Side-chain replacements in a minibinder against a DUF5615 protein

The binder covers an exposed strand, two flanking helices and nearby loops of a DUF5615 domain-containing protein from Actinomycetes. This surface is largely hydrophobic, with arginines at its edges.

Target sequence: MRCRFWPPRKLLIDECLSARLCGLLAEIGHDAVHVGDLGLLGKPDADVMAAAKEDERVVISADTDFGELLAKSGAALPSVVLLRRPGKTPEEQAAVLKATQ

Starting binder, 83 residues: QEYKVERLDIPATEKSYKKVFRESLKFLKKLDKLDLPSPPMFEIHYDKKKRRIIIYLVLKGKGVEEAIKLFKKFKKKVKKILQ

This is the structural model for those sequences.
């Protein structure tokens, strides 16, 4: 294994990504929850961000429009991982995140 | 299945994190235009306790040199913002 600068993380998976990703990430040691599991589906992005900040979770998203709205808000920004043009399957998405370990 | 990880770790403030975050979105739009062999991953966060911004770009596959060059230019812009 390579040098670990990517320890197991607390993650919040945005609604644009499948909840199935949470299980795949748990298999590689992350504590991942989906916005749906927190009752945040359809809620403003600010609510998602506040939840991520409060629970010290890194937000995982594929949506740069989400990032643009955050940058304009007055709220403090959480840590964010943006997957660029991700594969369509949660398995492909998890593989990219696994490479960071 | 070889990955390359590019990193920036630099002193910052929460206010400057917003500026850097905006600059990173511009970088990502440029990155999206490149014909990369696999989807990249980008992470940005602000460590409030240590007052540092940490950024990672993860690239997979061959032919990613242009993305690395673009990231190096982005790093220079971030350093200028934080001066």
């Amino acid at each position: 294994m390579r040098c670990r600068f990517w320890p197991p993380r607390k993650l919040l998976i945005d609604e644009c990504l499948s909840a199935r990703l949470c299980g795949l990430l748990a298999e590689i040691g992350h504590d991942a929850v989906h916005v749906g599991d927190l009752g945040l589906l359809g809620k403003p992005d600010a609510d998602v961000m506040a939840a991520a900040k409060e629970d010290e979770r890194v937000v995982i998203s594929a949506d740069t429009d989400f990032g643009e709205l955050l940058a304009k808000s007055g709220a403090a920004l959480p840590s964010v991982v943006l997957l660029r043009r991700p594969g369509k399957t949660p398995e492909e998405q998890a593989a990219v995140l696994k490479a960071t370990q | 299945q070889e990955y390359k990880v590019e990193r920036l770790d630099i002193p910052a403030t929460e206010k400057s994190y917003k500026k850097v975050f905006r600059e990173s979105l511009k970088f990502l739009k440029k990155l999206d235009k490149l014909d990369l062999p696999s989807p990249p991953m980008f992470e940005i966060h602000y460590d409030k306790k240590k007052r540092r911004i940490i950024i990672y770009l993860v690239l997979k596959g061959k032919g990613v040199e242009e993305a690395i060059k673009l990231f190096k230019k982005f790093k220079k812009k971030v350093k200028k913002i934080l001066q």

The binder's second strand pairs with the target's backbone from Val80 to Arg84, while its first helix lies across target Gly67, Glu68 and Ala71. All structures and binding outcomes here are computational estimates, and none has been measured. Each design is made from, and compared with, the best design so far.

Design 1. F21L with K29D decreases predicted affinity sharply. In the binder's first helix, Phe21 had rested on target Gly67, Ala71, Leu77 and Val80, and Lys29 had paired with target Glu68. No reliable complex emerges. Leucine may underfill the patch and aspartate may repel Glu68, but their effects cannot be separated.

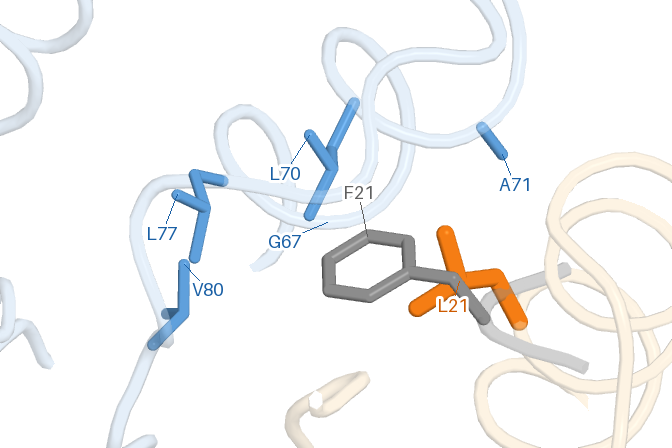
F21L beside target Gly67, Ala71, Leu77 and Val80, with the old side chain gray, the new one orange and target residues blue. Throughout, dashed lines are the polar contacts of just the one model drawn; some don't hold up in repeat predictions, and the text doesn't count them.

Design 2. L28K, P40N and E43A leave predicted affinity about level. The binder shifts, its Lys28 hydrogen-bonding to target Thr64 where leucine had touched Arg84, and its Asn40 bonding to Arg84 and Arg85. Binder Ala43 keeps target Val81 but gives up Trp6 and the Arg9 salt bridge. Gains may offset losses, and nothing is kept.

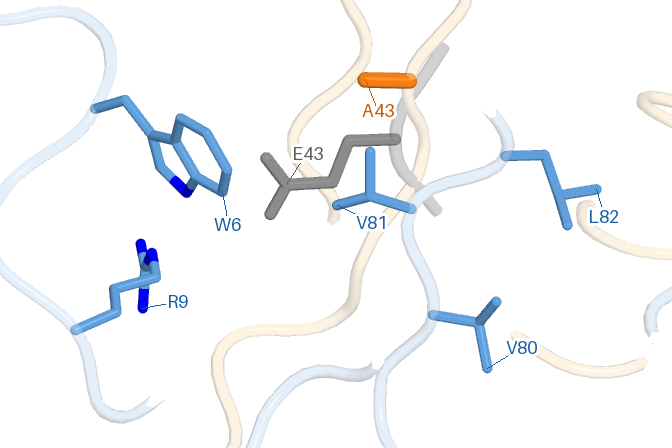
E43A near target Trp6, Arg9 and Val81.

Design 3. Y56L makes no appreciable difference by the score and is set aside. Tyr56, in the binder's third strand, lies against target Phe5, which leucine only grazes. That aromatic contact seems to contribute little here.

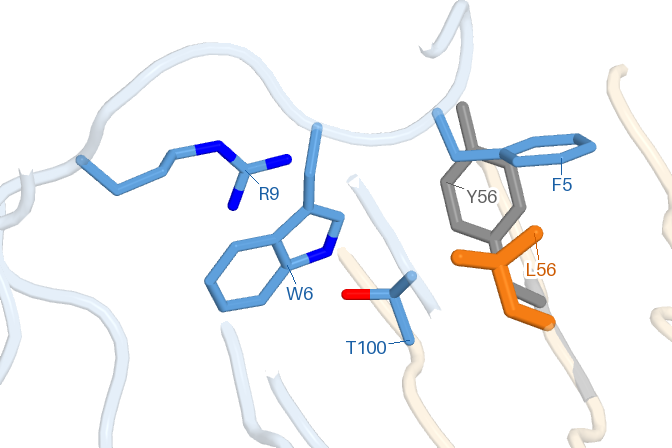
Y56L near target Phe5, Trp6 and Thr100.

Design 4. F21K, L25M and K29Y give a far inferior design by the score, with no dependable placement. Binder Leu25 had covered target Gly67 and Glu68. Putting a charge into binder Phe21's hydrophobic site is a plausible cost, as is losing Lys29's salt bridge.

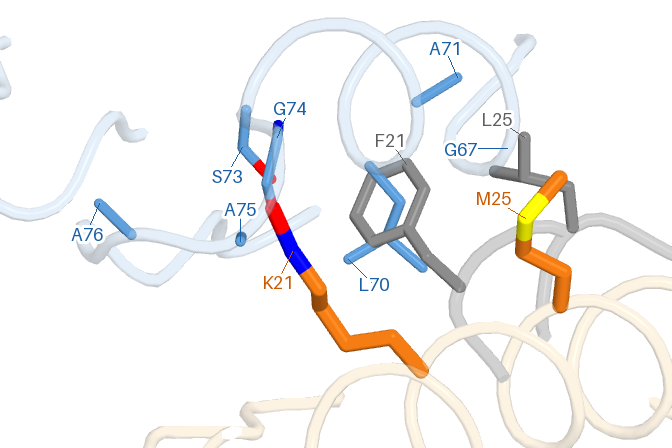
F21K and L25M near target Gly67, Leu70 and Ala71.

Design 5. With D32E and M41E, predicted affinity decreases greatly, and the bound arrangement is uncertain. Binder Met41 had nestled among target Trp6, Val81, Leu83, Val96, Leu97 and Thr100, a pocket probably hostile to a carboxylate. Lengthening binder Asp32 could also disturb its salt bridge to target Arg84.

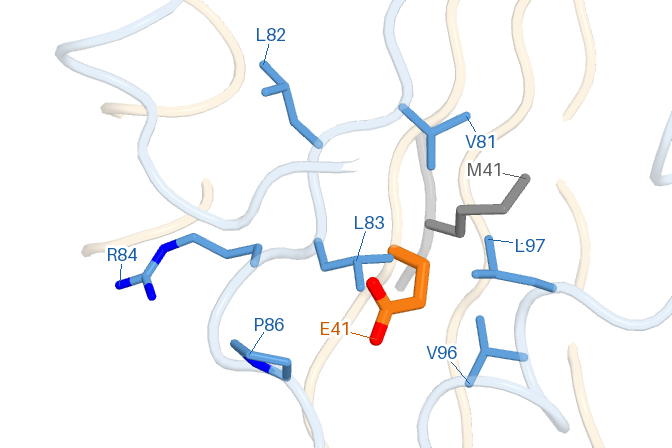
M41E among target Val81, Leu83, Val96 and Leu97.

Design 6. E43D is inferior by the score and yields no trustworthy complex. Reduced reach toward target Trp6 and Arg9 is an incomplete explanation, since alanine is tolerated in design 2. Aspartate's poor fit to strand geometry may matter more.

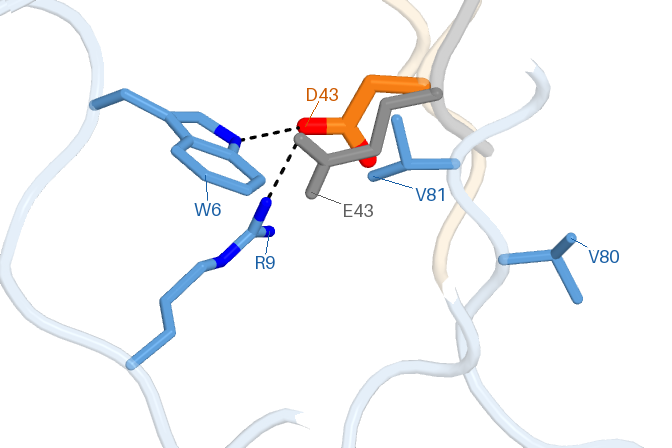
E43D near target Trp6, Arg9 and Val81.

Design 7. K18M, E43N and I44S decrease predicted affinity, leaving the new contacts unresolved. Methionine cannot reproduce binder Lys18's hydrogen bonds to the backbone of target Ser73, Gly74 and Ala75. Asparagine and serine may also weaken the binder strand where Ile44 had paired with target Val80.

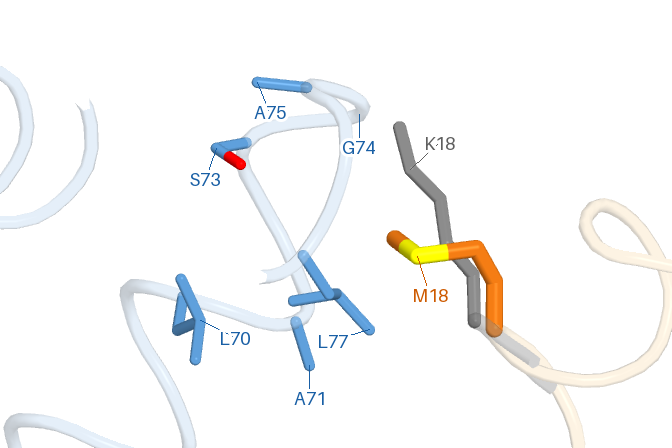
K18M near target Ser73, Gly74, Ala75 and Leu77.

Design 8. E43Y leaves predicted affinity essentially unchanged and is not adopted. Like glutamate, tyrosine contacts target Trp6 and Val81, and it exchanges the Arg9 salt bridge for a hydrogen bond. A negative charge appears optional here.

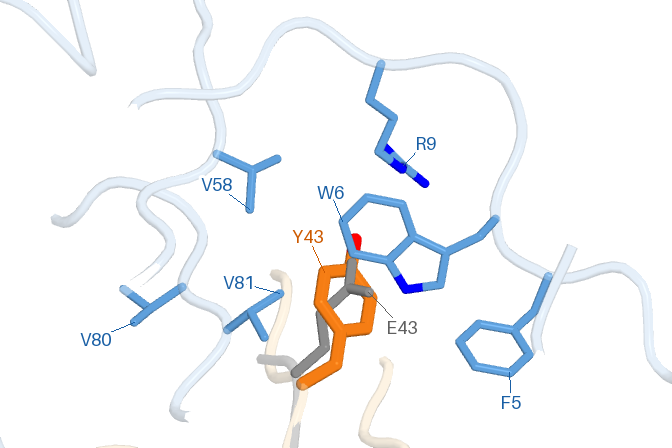
E43Y near target Trp6, Arg9 and Val81.

Design 9. The combination of L28Q, P39V and E43P is inferior by the score and has no convincing placement. Binder Leu28 had touched target Arg84, and binder Pro39 had met Arg85 and Pro86. Proline at 43 lacks a backbone NH and may disrupt the binder's sheet, though its effect is not isolated.

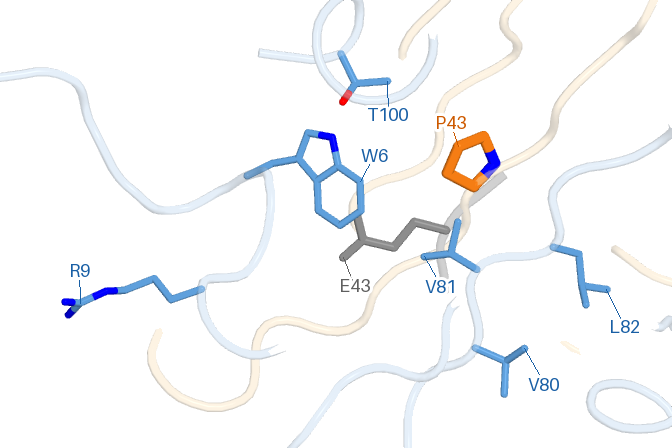
E43P near target Trp6, Val80, Val81 and Leu82.

Design 10. Y3Q, R22M and D32N bring a large decrease in predicted affinity, with no reliable model of the complex. Binder Tyr3 had contacted target Ala99, and binder Arg22 had bonded to Ala71. Neutralizing binder Asp32 removes its salt bridge to target Arg84, one possible cause.

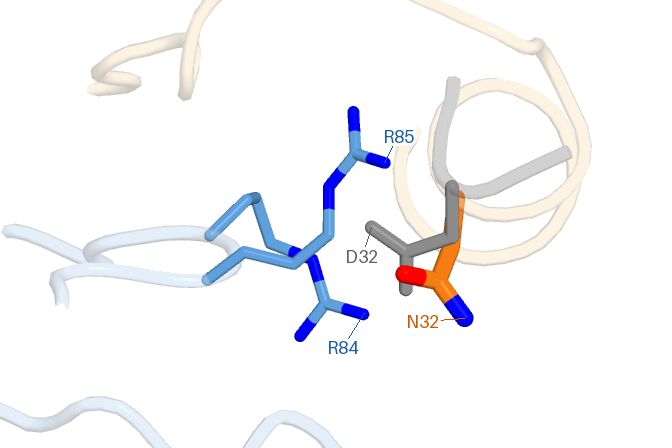
D32N beside target Arg84 and Arg85.

Design 11. Y17I and R22L increase predicted affinity, and both are carried forward. In the binder's helix, Ile17 meets target Gly74 where tyrosine had reached Leu77 and Pro78. Binder Leu22 still covers target Ala71, without arginine's backbone hydrogen bond. Compact hydrophobic groups may suit this small-residue surface, although binder Pro39 also gains contact with target Val96.

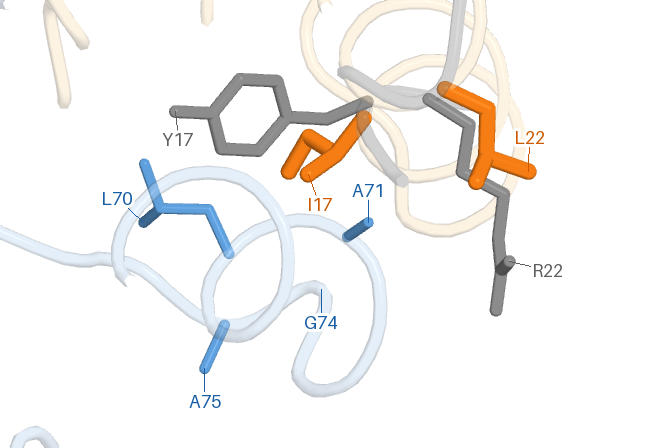
Y17I and R22L near target Ala71 and Gly74, with the old binder superimposed on the new pose.

Design 12. With L28I, P40T and E43A, the design is superior by the score and becomes the best so far. Binder Ile28 and Thr40 preserve the contacts with target Arg84, while Ala43 keeps only Val81, losing Trp6 and Arg9. Binder Ser38 gains a hydrogen bond to target Arg85's backbone. Threonine may favor strand pairing, but no single replacement can be credited.

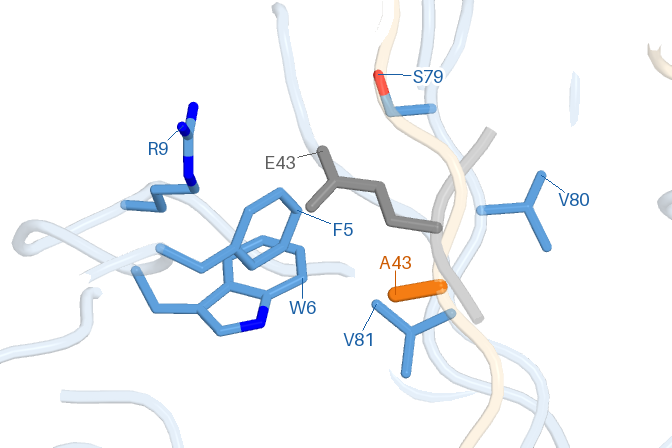
E43A near target Trp6, Arg9, Ser79 and Val81.

Design 13. I28V, L31Y and Y56H decrease predicted affinity. Binder Val28 still touches target Arg84, and Tyr31 engages Arg84 and Arg85 more closely than leucine. Binder His56 gains target Trp6 but loses tyrosine's hydrogen bond to the Arg4 backbone. These mixed changes offer no clear explanation.

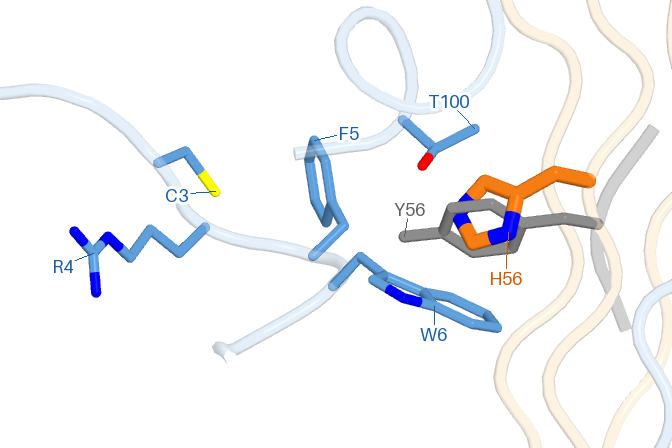
Y56H near target Arg4, Trp6 and Thr100.

Design 14. I28N with S38E is inferior by the score. Binder Asn28 trades packing against target Arg84 for hydrogen bonds, and Glu38 loses serine's bond to the Arg85 backbone. Nonpolar contact along Arg84's side chain may be worth more than the added polar contacts.

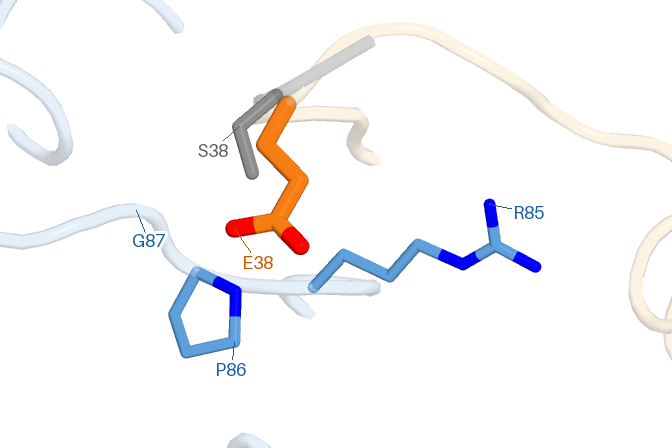
S38E near target Arg85, Pro86 and Gly87.

Design 15. After I28V and F42M, predicted affinity decreases. Binder Val28 retains target Arg84, and Met42 keeps the backbone pairing with target Leu82, so the contacts do not explain the result. Smaller side chains might loosen the binder's own packing.

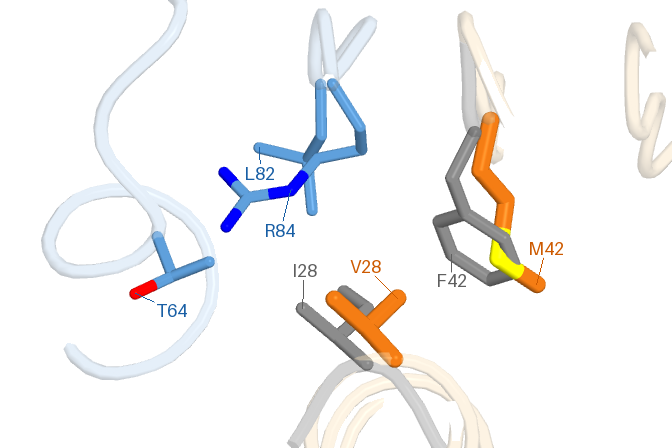
F42M and I28V near target Thr64, Leu82 and Arg84.

Design 16. H45E increases predicted affinity greatly and is retained. Histidine, on the binder's second strand, had touched target Arg9 and hydrogen-bonded to Ser79. Glutamate stays against Ser79, forms a salt bridge with Arg9 and hydrogen-bonds to Trp6. It probably helps by engaging the partners that position 43 relinquishes in design 12. Elsewhere, binder Asp35 gains a salt bridge to target Arg85.

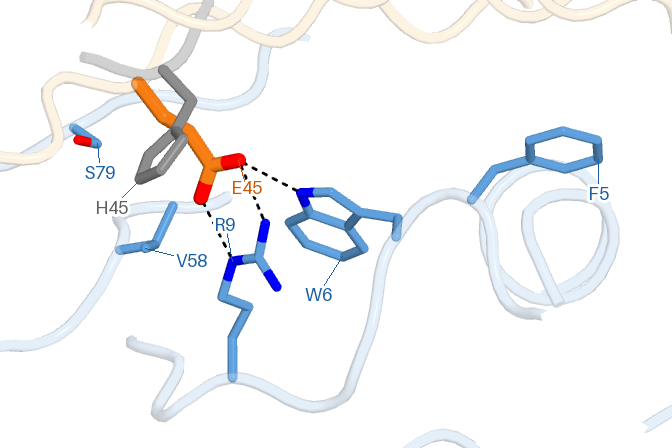
H45E near target Trp6, Arg9 and Ser79.

Design 17. L36K is inferior by the score. This binder loop position loses its backbone hydrogen bond to target Arg85, and binder Asp35 and Pro39 lose their hold on that arginine too. Repulsion between the positive charges may displace the loop.

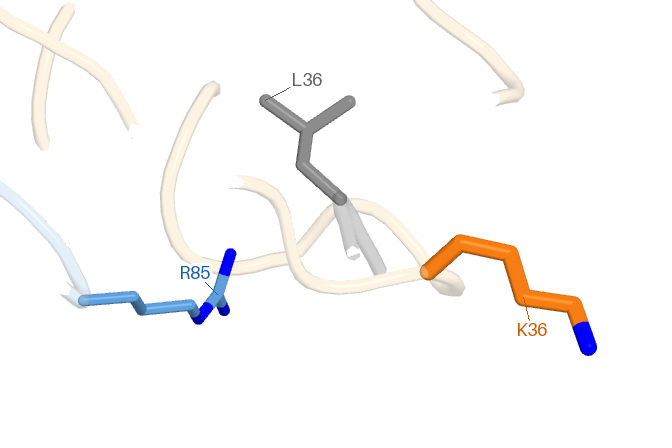
L36K beside target Arg85.

Design 18. L36V and A43Q decrease predicted affinity steeply. Binder Val36 keeps the backbone bond to target Arg85, and Gln43 adds target Trp6 to its Val81 contact. Binder Asp35 loses its salt bridge, but the contacts do not readily account for so large a decline.

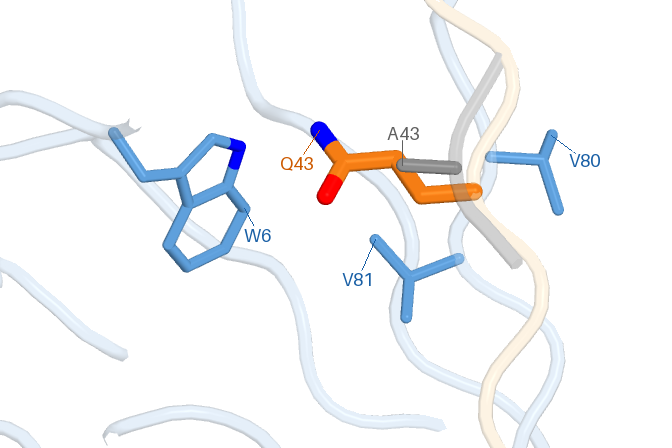
A43Q near target Trp6, Val80 and Val81.

The best design overall is design 16, far superior to the start by the score. It carries Y17I, R22L, L28I, P40T, E43A and H45E.

Final binder: QEYKVERLDIPATEKSIKKVFLESLKFIKKLDKLDLPSPTMFAIEYDKKKRRIIIYLVLKGKGVEEAIKLFKKFKKKVKKILQ

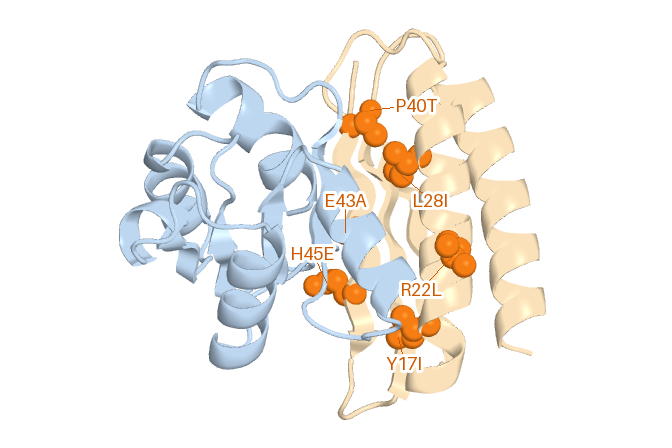
The final complex, with the target pale blue, the binder pale orange and side chains that differ from the start as orange spheres.

The predictions favor a binder strand whose positions 40, 42 and 44 pair with target Arg84, Leu82 and Val80, with hydrophobic Met41 filling the adjacent pocket. Acidic binder residues meet the arginines at either end: Glu45 faces target Arg9, the clearest single gain, while Asp32 and Asp35 face Arg84 and Arg85. On the binder's helix, the favored face is hydrophobic, with Ile17, Phe21, Leu22 and Leu25 covering the target from Gly67 to Ala76, and Ile28 against Arg84.

Binder position 43 accepts alanine, glutamate or tyrosine in the settings tried, whereas designs with aspartate, asparagine, proline or glutamine there fare worse. The predictions also disfavor lysine at binder position 36, beside target Arg85. More tentatively, since these replacements come with others, they argue against charge at binder positions 21 and 41, neutralizing Asp32, and changing Ile28 to valine or asparagine.